The target was the alpha subunit of phenylalanyl-tRNA synthetase from Enterococcus, represented by a sequence that may be a single domain of the protein. Its site spanned several β-strands, their neighbouring loops and a helix, and mixed aromatic and aliphatic side chains with charged ones.

Target sequence: MGEEYIKKIYFIEETQNIEGSYVEVKTLFVYEDKEKAFLTFQNLSKKRTPFFGLILSEYKIKASESYFYQLLKRWAHLPADFYRTMTILNYQTLAEIKM

Starting binder, a nanobody: QVQLVESGGGLVQPGGSLRLSCAASGSISSNSIMGWYRQAPGKQRELVAHITSGGSTKYADSVKGRFTISRDNAKNTVYLQMNSLKPEDTAVYYCNEGFLLGPDESGRQRIFRDSWGQGTQVTVSS

This is the structural model for those sequences.
């Protein structure tokens, strides 16, 4: 088992507010590269999204370097596996478009 | 790949009780949040109650004191005990499993919703 490091990954997520302080998210894109994530977010922000908000999120996780890129590809297709299997240390909003 | 099976809906008179069950097939993670939502004709879906894997609960104001959500982690099943039912509680009730993250810098908590049940009708009428 390889040494684990703190990794940052970038999710572009569609949002919908629900009752209370909760927001529902749906993953659209997953990136390792922060700049690529911002470019995609900017392109999406130029298009109208009449029913949902959009968030660019940074997630910090612990992951092995040797396994990380395989997992990244998997999460792009099956984002539930990210939430189900990974230890998320914290996350933050880097950019947001509200409904 | 979690599948959700709901049961326990039906027709009941005002003041009556029903107990809804939602059994999940597959693994339930430690950050799982399960809950019940409802949608009445002509209205938007609304949260009724949810419960985390650690047992923390939240209720809509309209059901507090009347409804109780509980969870049996060994059976992967969540229950909604509905007491003192009112005609306003008439709706299709949906079970959901999602994943809950802690609050962000603004105090908002994110839910990634993964799986929904097919719904079970609850009708409260004399």
């Amino acid at each position: 088992m390889g040494e684990e490091y703190i990794k940052k990954i970038y999710f572009i997520e569609e949002t919908q507010n629900i009752e209370g302080s909760y927001v529902e998210v749906k993953t659209l894109f997953v990136y390792e590269d922060k700049e690529k994530a911002f470019l995609t977010f900017q392109n999406l922000s130029k298009k109208r999204t009449p029913f949902f908000g959009l968030i660019l999120s940074e997630y910090k996780i612990k992951a092995s370097e040797s396994y990380f890129y395989q997992l990244l590809k998997r999460w792009a297709h099956l984002p539930a596996d990210f939430y189900r299997t990974m230890t998320i240390l914290n996350y933050q909003t880097l950019a947001e478009i509200k409904m | 790949q979690v599948q959700l099976v709901e049961s326990g809906g039906g027709l009941v008179q005002p003041g009556g009780s029903l107990r809804l069950s939602c059994a999940a097939s597959g693994s339930i993670s430690s950050n799982s949040i399960m809950g019940w939502y409802r949608q009445a004709p002509g209205k938007q879906r609304e949260l009724v109650a949810h419960i985390t894997s650690g047992g923390s609960t939240k209720y809509a104001d309209s059901v507090k004191g009347r409804f109780t959500i509980s969870r049996d982690n060994a059976k992967n099943t969540v229950y909604l005990q509905m007491n003192s039912l009112k005609p306003e509680d008439t709706a299709v009730y949906y079970c959901n499993e999602g994943f809950l993250l802690g609050p962000d810098e603004s105090g908002r908590q994110r839910i990634f919703r993964d799986s929904w049940g097919q719904g079970t009708q609850v009708t409260v009428s004399s």

Residues are numbered sequentially along each chain, not by an antibody scheme. All structures and effects described here came from computational prediction, and none was measured.

The nanobody bound mainly through CDR3 in the starting model. The backbone of its residues 109 and 111 paired with the target's Ser21, Val23 and Val25, while the loop's side chains spread over the strands and the helix. Each mutant was built on the current lead, initially this design, and compared with it.

The substitution F99Q, in CDR3, was predicted to be advantageous. Glutamine lay against the target's helix residues Tyr83 and Arg84, as phenylalanine had. The binder's Glu97 gained a salt bridge to Arg84, and its Tyr37 a hydrogen bond to the target's Glu24. A slimmer, polar side chain may have better suited the surroundings of the charged arginine. This mutant became the current lead.

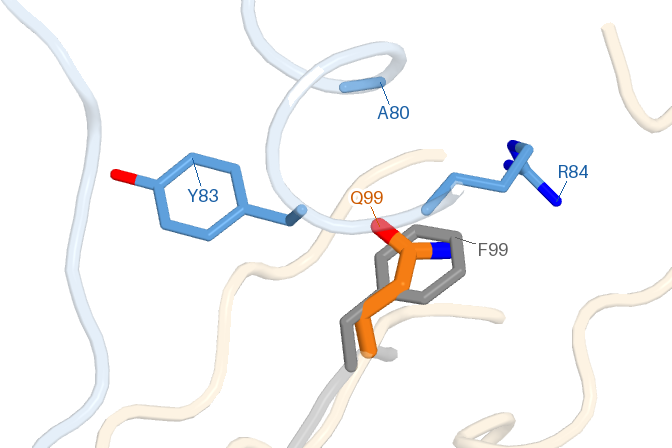
F99Q near the target's Ala80, Tyr83 and Arg84, with the old side chain gray, the new one orange and target residues blue. Dashes in these pictures mark polar contacts in a single prediction; the text counts only contacts that most of the models share.

F112M, further along CDR3, was predicted to be tolerated. The phenylalanine ring had touched the target's Pro79, Ala80 and Tyr83, whereas methionine kept only Tyr83. A flexible hydrophobic chain was apparently an adequate replacement, but it offered no gain and was not retained.

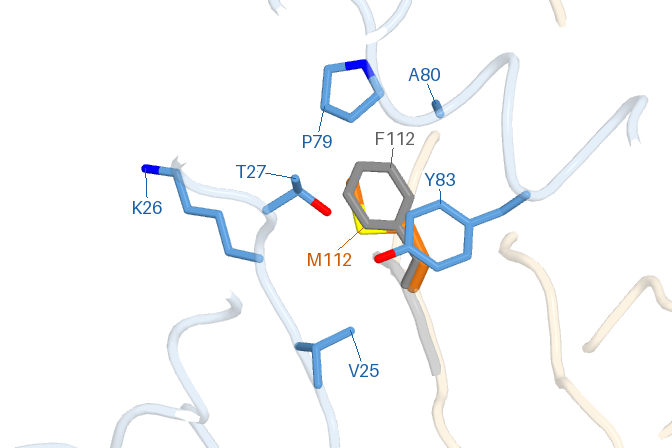
F112M with the target's Val25, Pro79, Ala80 and Tyr83.

With D104F in CDR3, the modelled interaction got weaker. Aspartate had rested against the target's Tyr91, but phenylalanine settled on Val23 and Ile55 instead, and the binder's Arg108 acquired contacts with the target's Asn17 and Ser21. The ring seems to have found hydrophobic partners at the cost of rearranging the loop. Asp104 was kept.

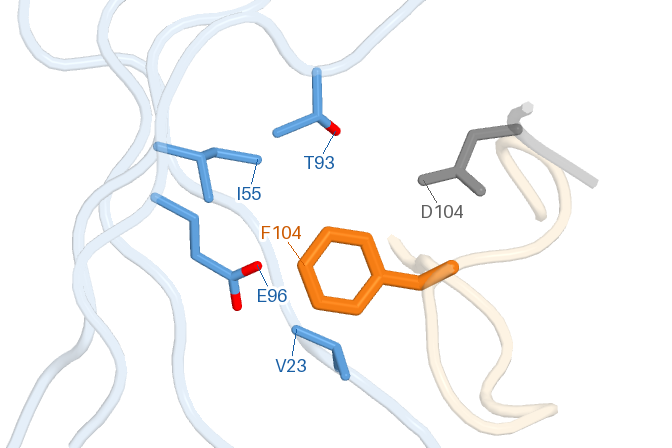
D104F near the target's Val23, Ile55, Thr93 and Glu96, with the old binder laid onto the new pose.

G102M was predicted to destabilize the complex. This CDR3 glycine had hydrogen-bonded through its backbone to the target's Tyr91. Methionine exchanged that bond for side-chain contact with Ile88 and Tyr91. Glycine allows close approach and unusual backbone angles, which may have mattered more than added hydrophobic surface, and it stayed in place.

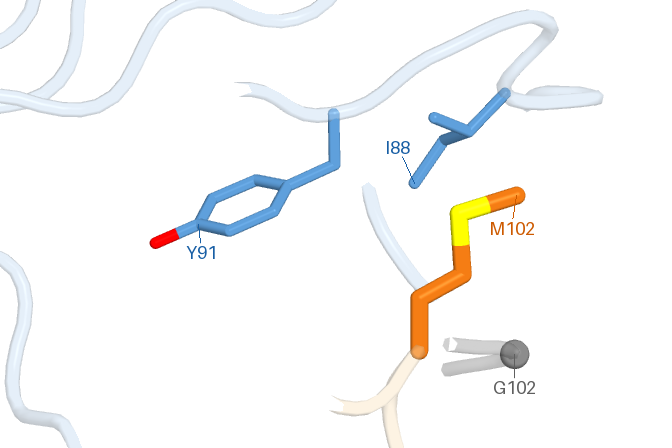
G102M beside the target's Ile88 and Tyr91.

The CDR3 double mutant L101H/R108K was predicted to bind more weakly and was set aside. Leucine had nestled among the target's Tyr59, Tyr83, Ile88 and Tyr91. The more polar histidine kept Ile88 and hydrogen-bonded to Tyr91 through its backbone, but lost the aromatic packing. Lysine, despite retaining arginine's charge, gave up the salt bridge to the target's Glu96 and turned toward Gly20 and Ser21. Either change could have been responsible.

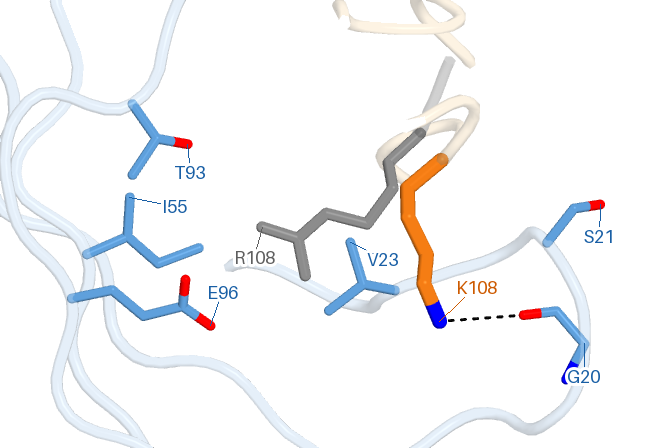
R108K with the target's Gly20, Ser21, Val23 and Glu96.

Combining K58N in CDR2 with R113Y in CDR3 was predicted to stabilize the complex. Asparagine preserved lysine's contact with the target's Tyr22 and added a hydrogen bond to the backbone of Glu19. Tyrosine surrendered arginine's salt bridge to the target's Glu24, but still lay against that residue and also reached Ile18. A short amide suits exposed backbone and a ring can cover an aliphatic side chain, so either might have helped. Both entered the current lead.

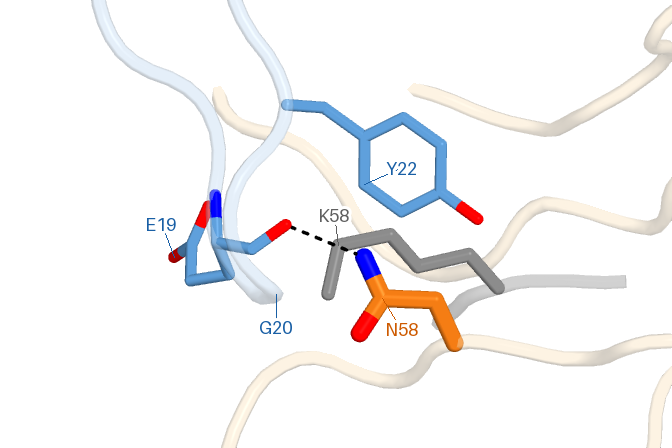
K58N with the target's Glu19, Gly20 and Tyr22.

For D114F, near the end of CDR3, the predicted effect was negative. Aspartate's salt bridge to the target's Arg84 gave way to ring contacts with Ala80, Tyr83 and Arg84. Meanwhile the binder's Leu101 lost touch with Tyr83, and its Phe112 with Ala80, suggesting that the new ring crowded its neighbours along the helix. It was not adopted.

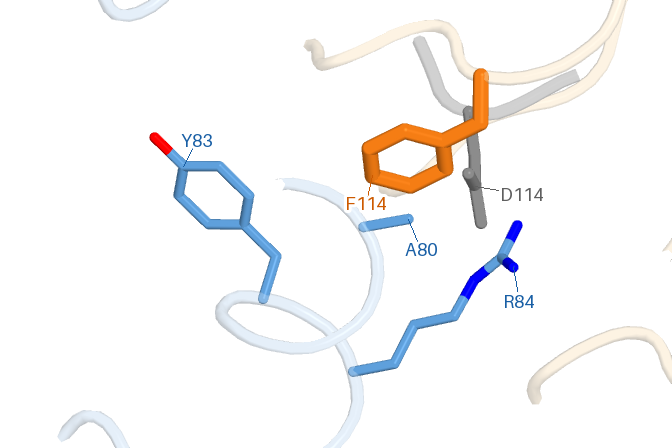
D114F against the target's Ala80, Tyr83 and Arg84.

L100I together with D114S, both in CDR3, left the modelled interaction about as strong as before, so the current lead stood. Isoleucine did not maintain leucine's contact with the target's Tyr22, and serine only grazed Ala80 and Arg84. The salt bridge from position 114 thus appeared dispensable, pointing to bulk as the likelier problem with phenylalanine there.

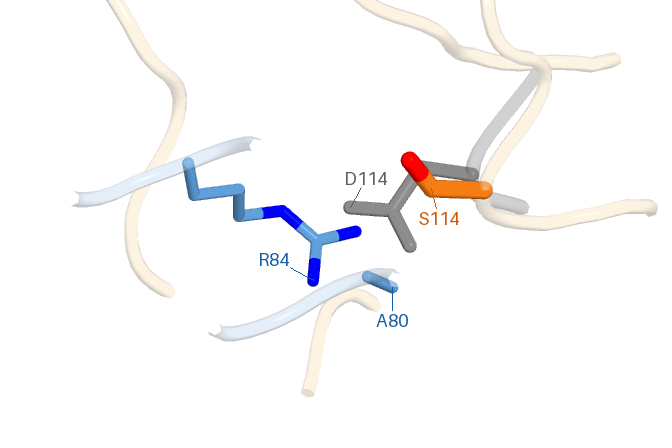
D114S near the target's Ala80 and Arg84.

R110L with I111N, in the middle of the CDR3 binding segment, was predicted to be severely damaging and was discarded. Arg110 had formed a salt bridge with the target's Glu13, hydrogen-bonded to Ser57, Tyr59 and Thr93, and lain along Val23, Val25, Ile55 and Tyr91. Ile111 had touched the target's Tyr22 and paired with the backbone of Val23 and Val25. The mutant could not be placed reliably, so its contacts were unknown, although leucine cannot supply arginine's polar bonds.

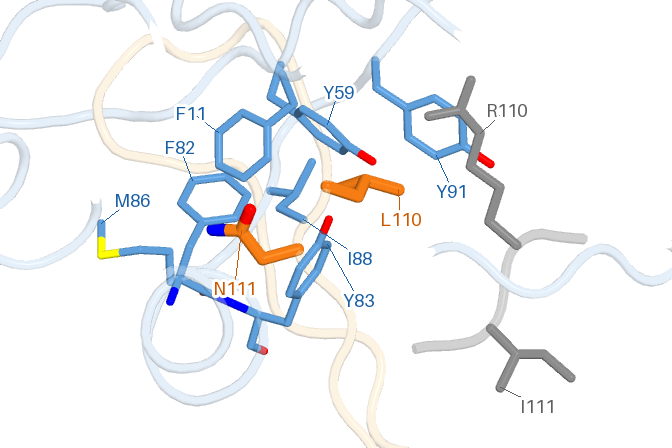
R110L and I111N laid onto the earlier design's pose, near the target's Tyr59, Tyr83, Ile88 and Tyr91.

The mutant carrying T52Y in CDR2 and R110Y was predicted to bind far more weakly, and neither substitution was kept. Threonine had only brushed the target's Tyr22, and its replacement found no lasting partner. The binder's Tyr110 still touched the target's Val23 and Val25 but made none of arginine's polar interactions.

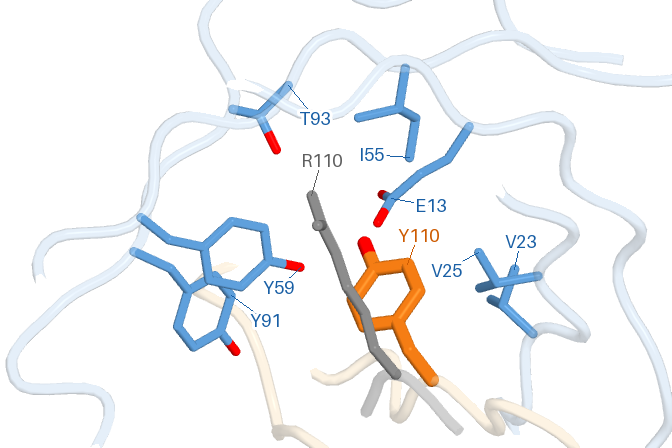
R110Y, from the double mutant, with the target's Glu13, Val23, Val25 and Tyr59.

R110Y alone was predicted to destabilize the complex greatly, so T52Y was not needed to explain the previous result. Again the ring kept only the target's two valines, and the binder's Gly102 and Asp104 lost their hold on the target's Tyr91. Arginine probably fitted because its long chain crossed hydrophobic residues and delivered a charged, hydrogen-bonding tip to Glu13 and the nearby hydroxyl groups. It remained in the current lead.

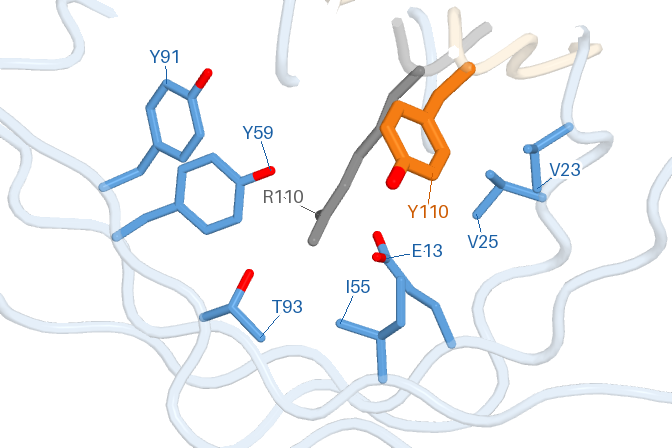
R110Y alone, with the target's Glu13, Val23, Val25, Tyr59 and Tyr91.

With S53R in CDR2 and Q109K in CDR3, the nanobody was predicted to bind more tightly. Neither serine nor arginine at 53 engaged the target consistently. Lysine reproduced glutamine's backbone pairing with the target's Ser21 and Val23 and its contact with Tyr22. Elsewhere, the binder's Gln99 gained contact with the target's Tyr83 and Arg84, and its Leu101 with Tyr59. Added positive charge may have suited the glutamates around the site, but the direct contacts did not explain the gain. The pair was carried forward.

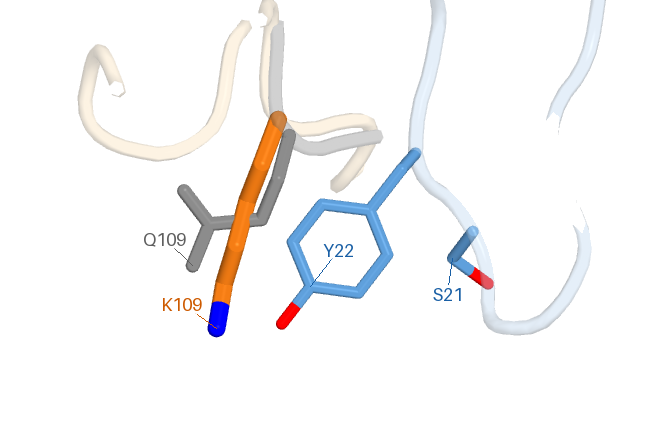
Q109K beside the target's Ser21 and Tyr22.

E105A, in CDR3, was predicted to be damaging. Glutamate had accepted a hydrogen bond from the backbone of the target's Thr93. Alanine, with no side-chain acceptor, made no persistent contact, which probably left this part of the loop less well secured. Glu105 was retained.

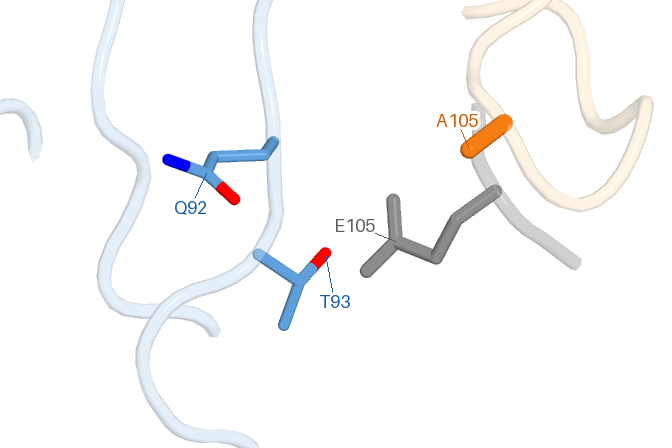
E105A near the target's Gln92 and Thr93.

When H50W in CDR2 was combined with D104Y, the modelled interaction became much weaker, and the mutant was dropped. Histidine had leaned on the target's Tyr22 and aspartate on Tyr91, but no trustworthy arrangement emerged for their larger replacements. The result agreed with that of D104F, though tryptophan could also have been at fault.

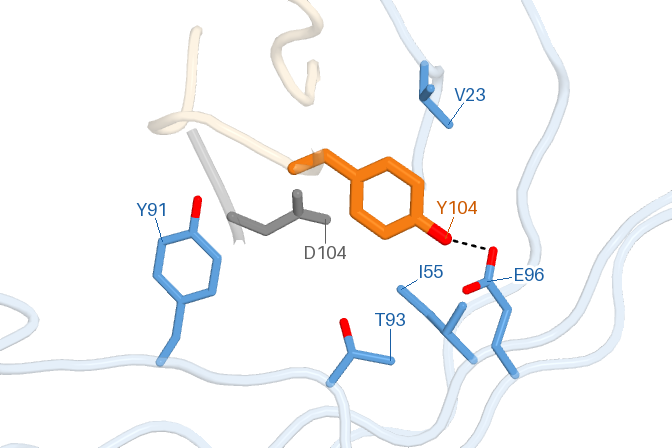
D104Y with the target's Val23, Ile55, Tyr91, Thr93 and Glu96.

The predicted effect of I33L in CDR1 together with D104L was strongly negative, leaving the current lead unchanged. Position 33 lost an already marginal contact with the target's Tyr22. Leucine at 104 left the target's Tyr91 for Ile55, much as phenylalanine had, and the binder's Leu101 came away from the target's Tyr59, Ile88 and Tyr91. The recurring shift suggested that a hydrophobic residue at 104 drew the loop out of position, although a contribution from I33L could not be excluded.

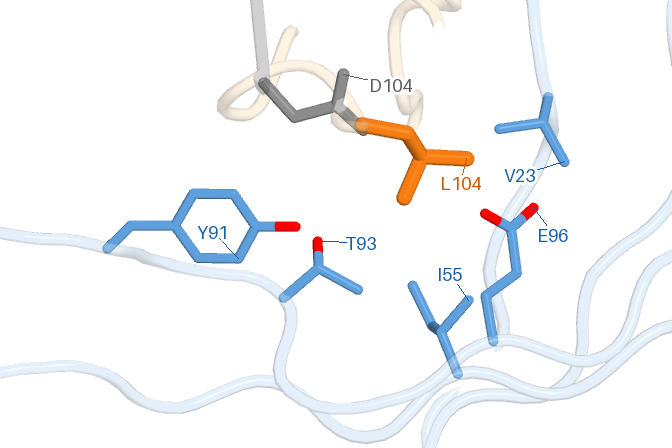
D104L with the target's Val23, Ile55 and Tyr91.

R110T paired with F112L was predicted to bind much more weakly and was not pursued. The model was too uncertain to show new contacts. Threonine is short and uncharged, so it presumably could not span arginine's path to the target's Glu13. Leucine replaced a ring that had touched the target's Val25, Pro79, Ala80 and Tyr83, and its share of the loss was unclear.

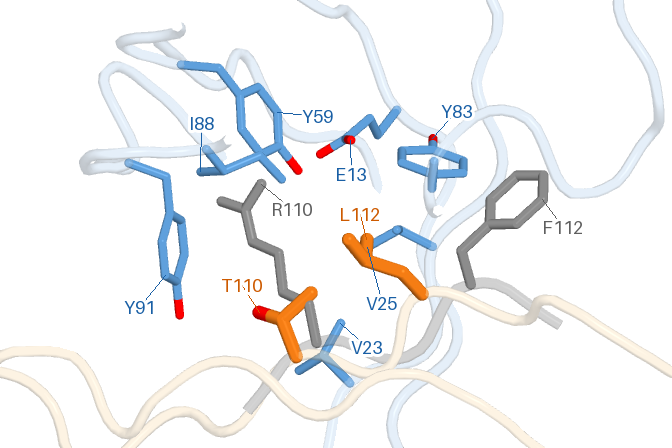
R110T and F112L with the target's Glu13, Val23, Val25, Tyr59 and Tyr83.

L101T with F112L was predicted to be highly damaging, and both original residues stayed. Of the target's Tyr59, Tyr83, Ile88 and Tyr91, which had surrounded leucine 101 of the binder, threonine reached only Tyr83. Leucine at 112 held the target's Val25 and Tyr83 but not Pro79 or Ala80. Since methionine had been tolerated at 112 despite reduced contact, the smaller, polar residue at 101 was the more likely cause, though it was not tested alone.

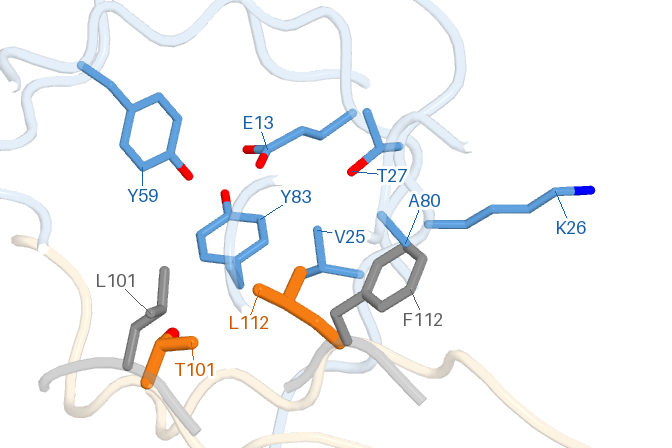
F112L and L101T with the target's Val25, Tyr59, Ala80 and Tyr83.

Under the charge reversal E105K, the modelled interaction got weaker. Lysine could not accept the hydrogen bond from the target's Thr93 backbone and merely skimmed Gln92. As neutral alanine had also been unfavorable, loss of the acceptor was the simplest shared explanation, and glutamate was kept.

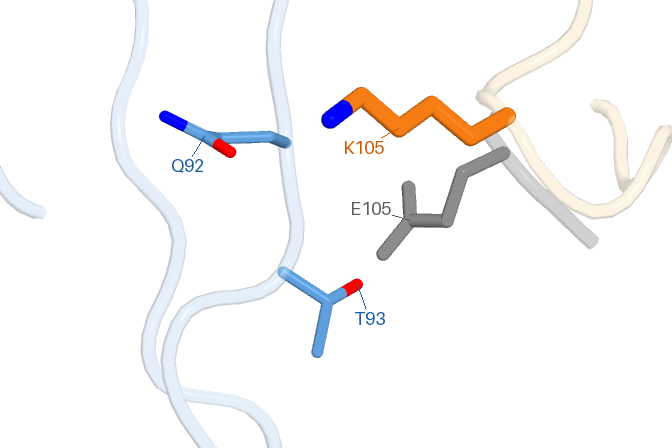
E105K near the target's Gln92 and Thr93.

N58K and K109Q, which restored two starting residues, were together predicted to destabilize the complex and were not adopted. Lysine at 58 still touched the target's Tyr22 but lacked the hydrogen bond to the Glu19 backbone, while the contacts at 109 were unchanged. At least one of the binder's Asn58 and Lys109 therefore seemed useful, with asparagine offering the more visible reason.

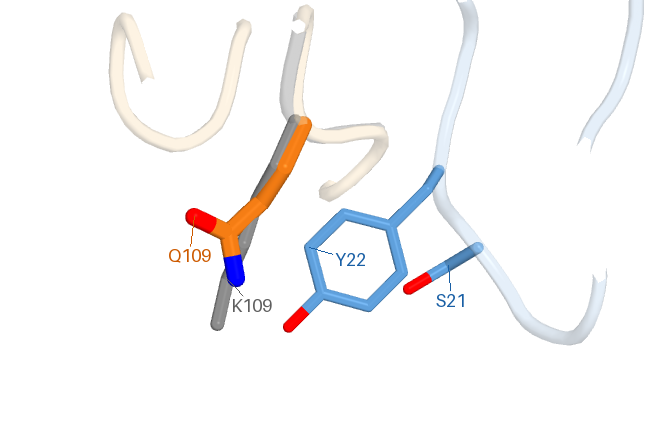
K109Q beside the target's Ser21 and Tyr22.

The best design overall carried S53R, K58N, F99Q, Q109K and R113Y. It was predicted to bind far more tightly than the starting nanobody, and its interface was modelled with confidence.

Final sequence: QVQLVESGGGLVQPGGSLRLSCAASGSISSNSIMGWYRQAPGKQRELVAHITRGGSTNYADSVKGRFTISRDNAKNTVYLQMNSLKPEDTAVYYCNEGQLLGPDESGRKRIFYDSWGQGTQVTVSS

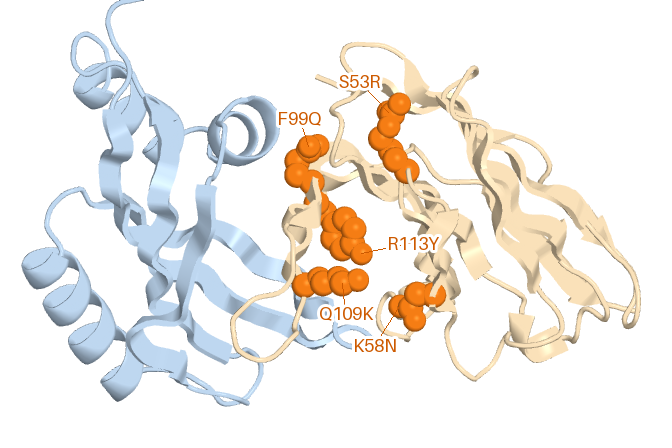
The final complex, with the target pale blue, the binder pale orange and the side chains that differ from the start as orange spheres.

For this target, the predictions favored a CDR3 that paired its backbone at 109 and 111 with the target's Ser21, Val23 and Val25 and placed arginine at 110, reaching Glu13 and the surrounding hydroxyl groups. They also favored leucine at 101 in the target's tyrosine-rich patch, and a hydrophobic side chain such as phenylalanine or methionine at 112 against Tyr83. The loop between them fared best with glycine at 102, aspartate at 104, glutamate at 105 and, less certainly, arginine at 108 facing the target's Glu96.

The predicted gains came around this core, from glutamine at 99 and from the pairs Asn58/Tyr113 and Arg53/Lys109 of the binder, whose members were not tested singly. The models argued against replacing the binder's Arg110, putting polar residues at 101, removing the acceptor at 105, or adding hydrophobic bulk at 102, 104 or 114, where new contacts came at the expense of existing ones.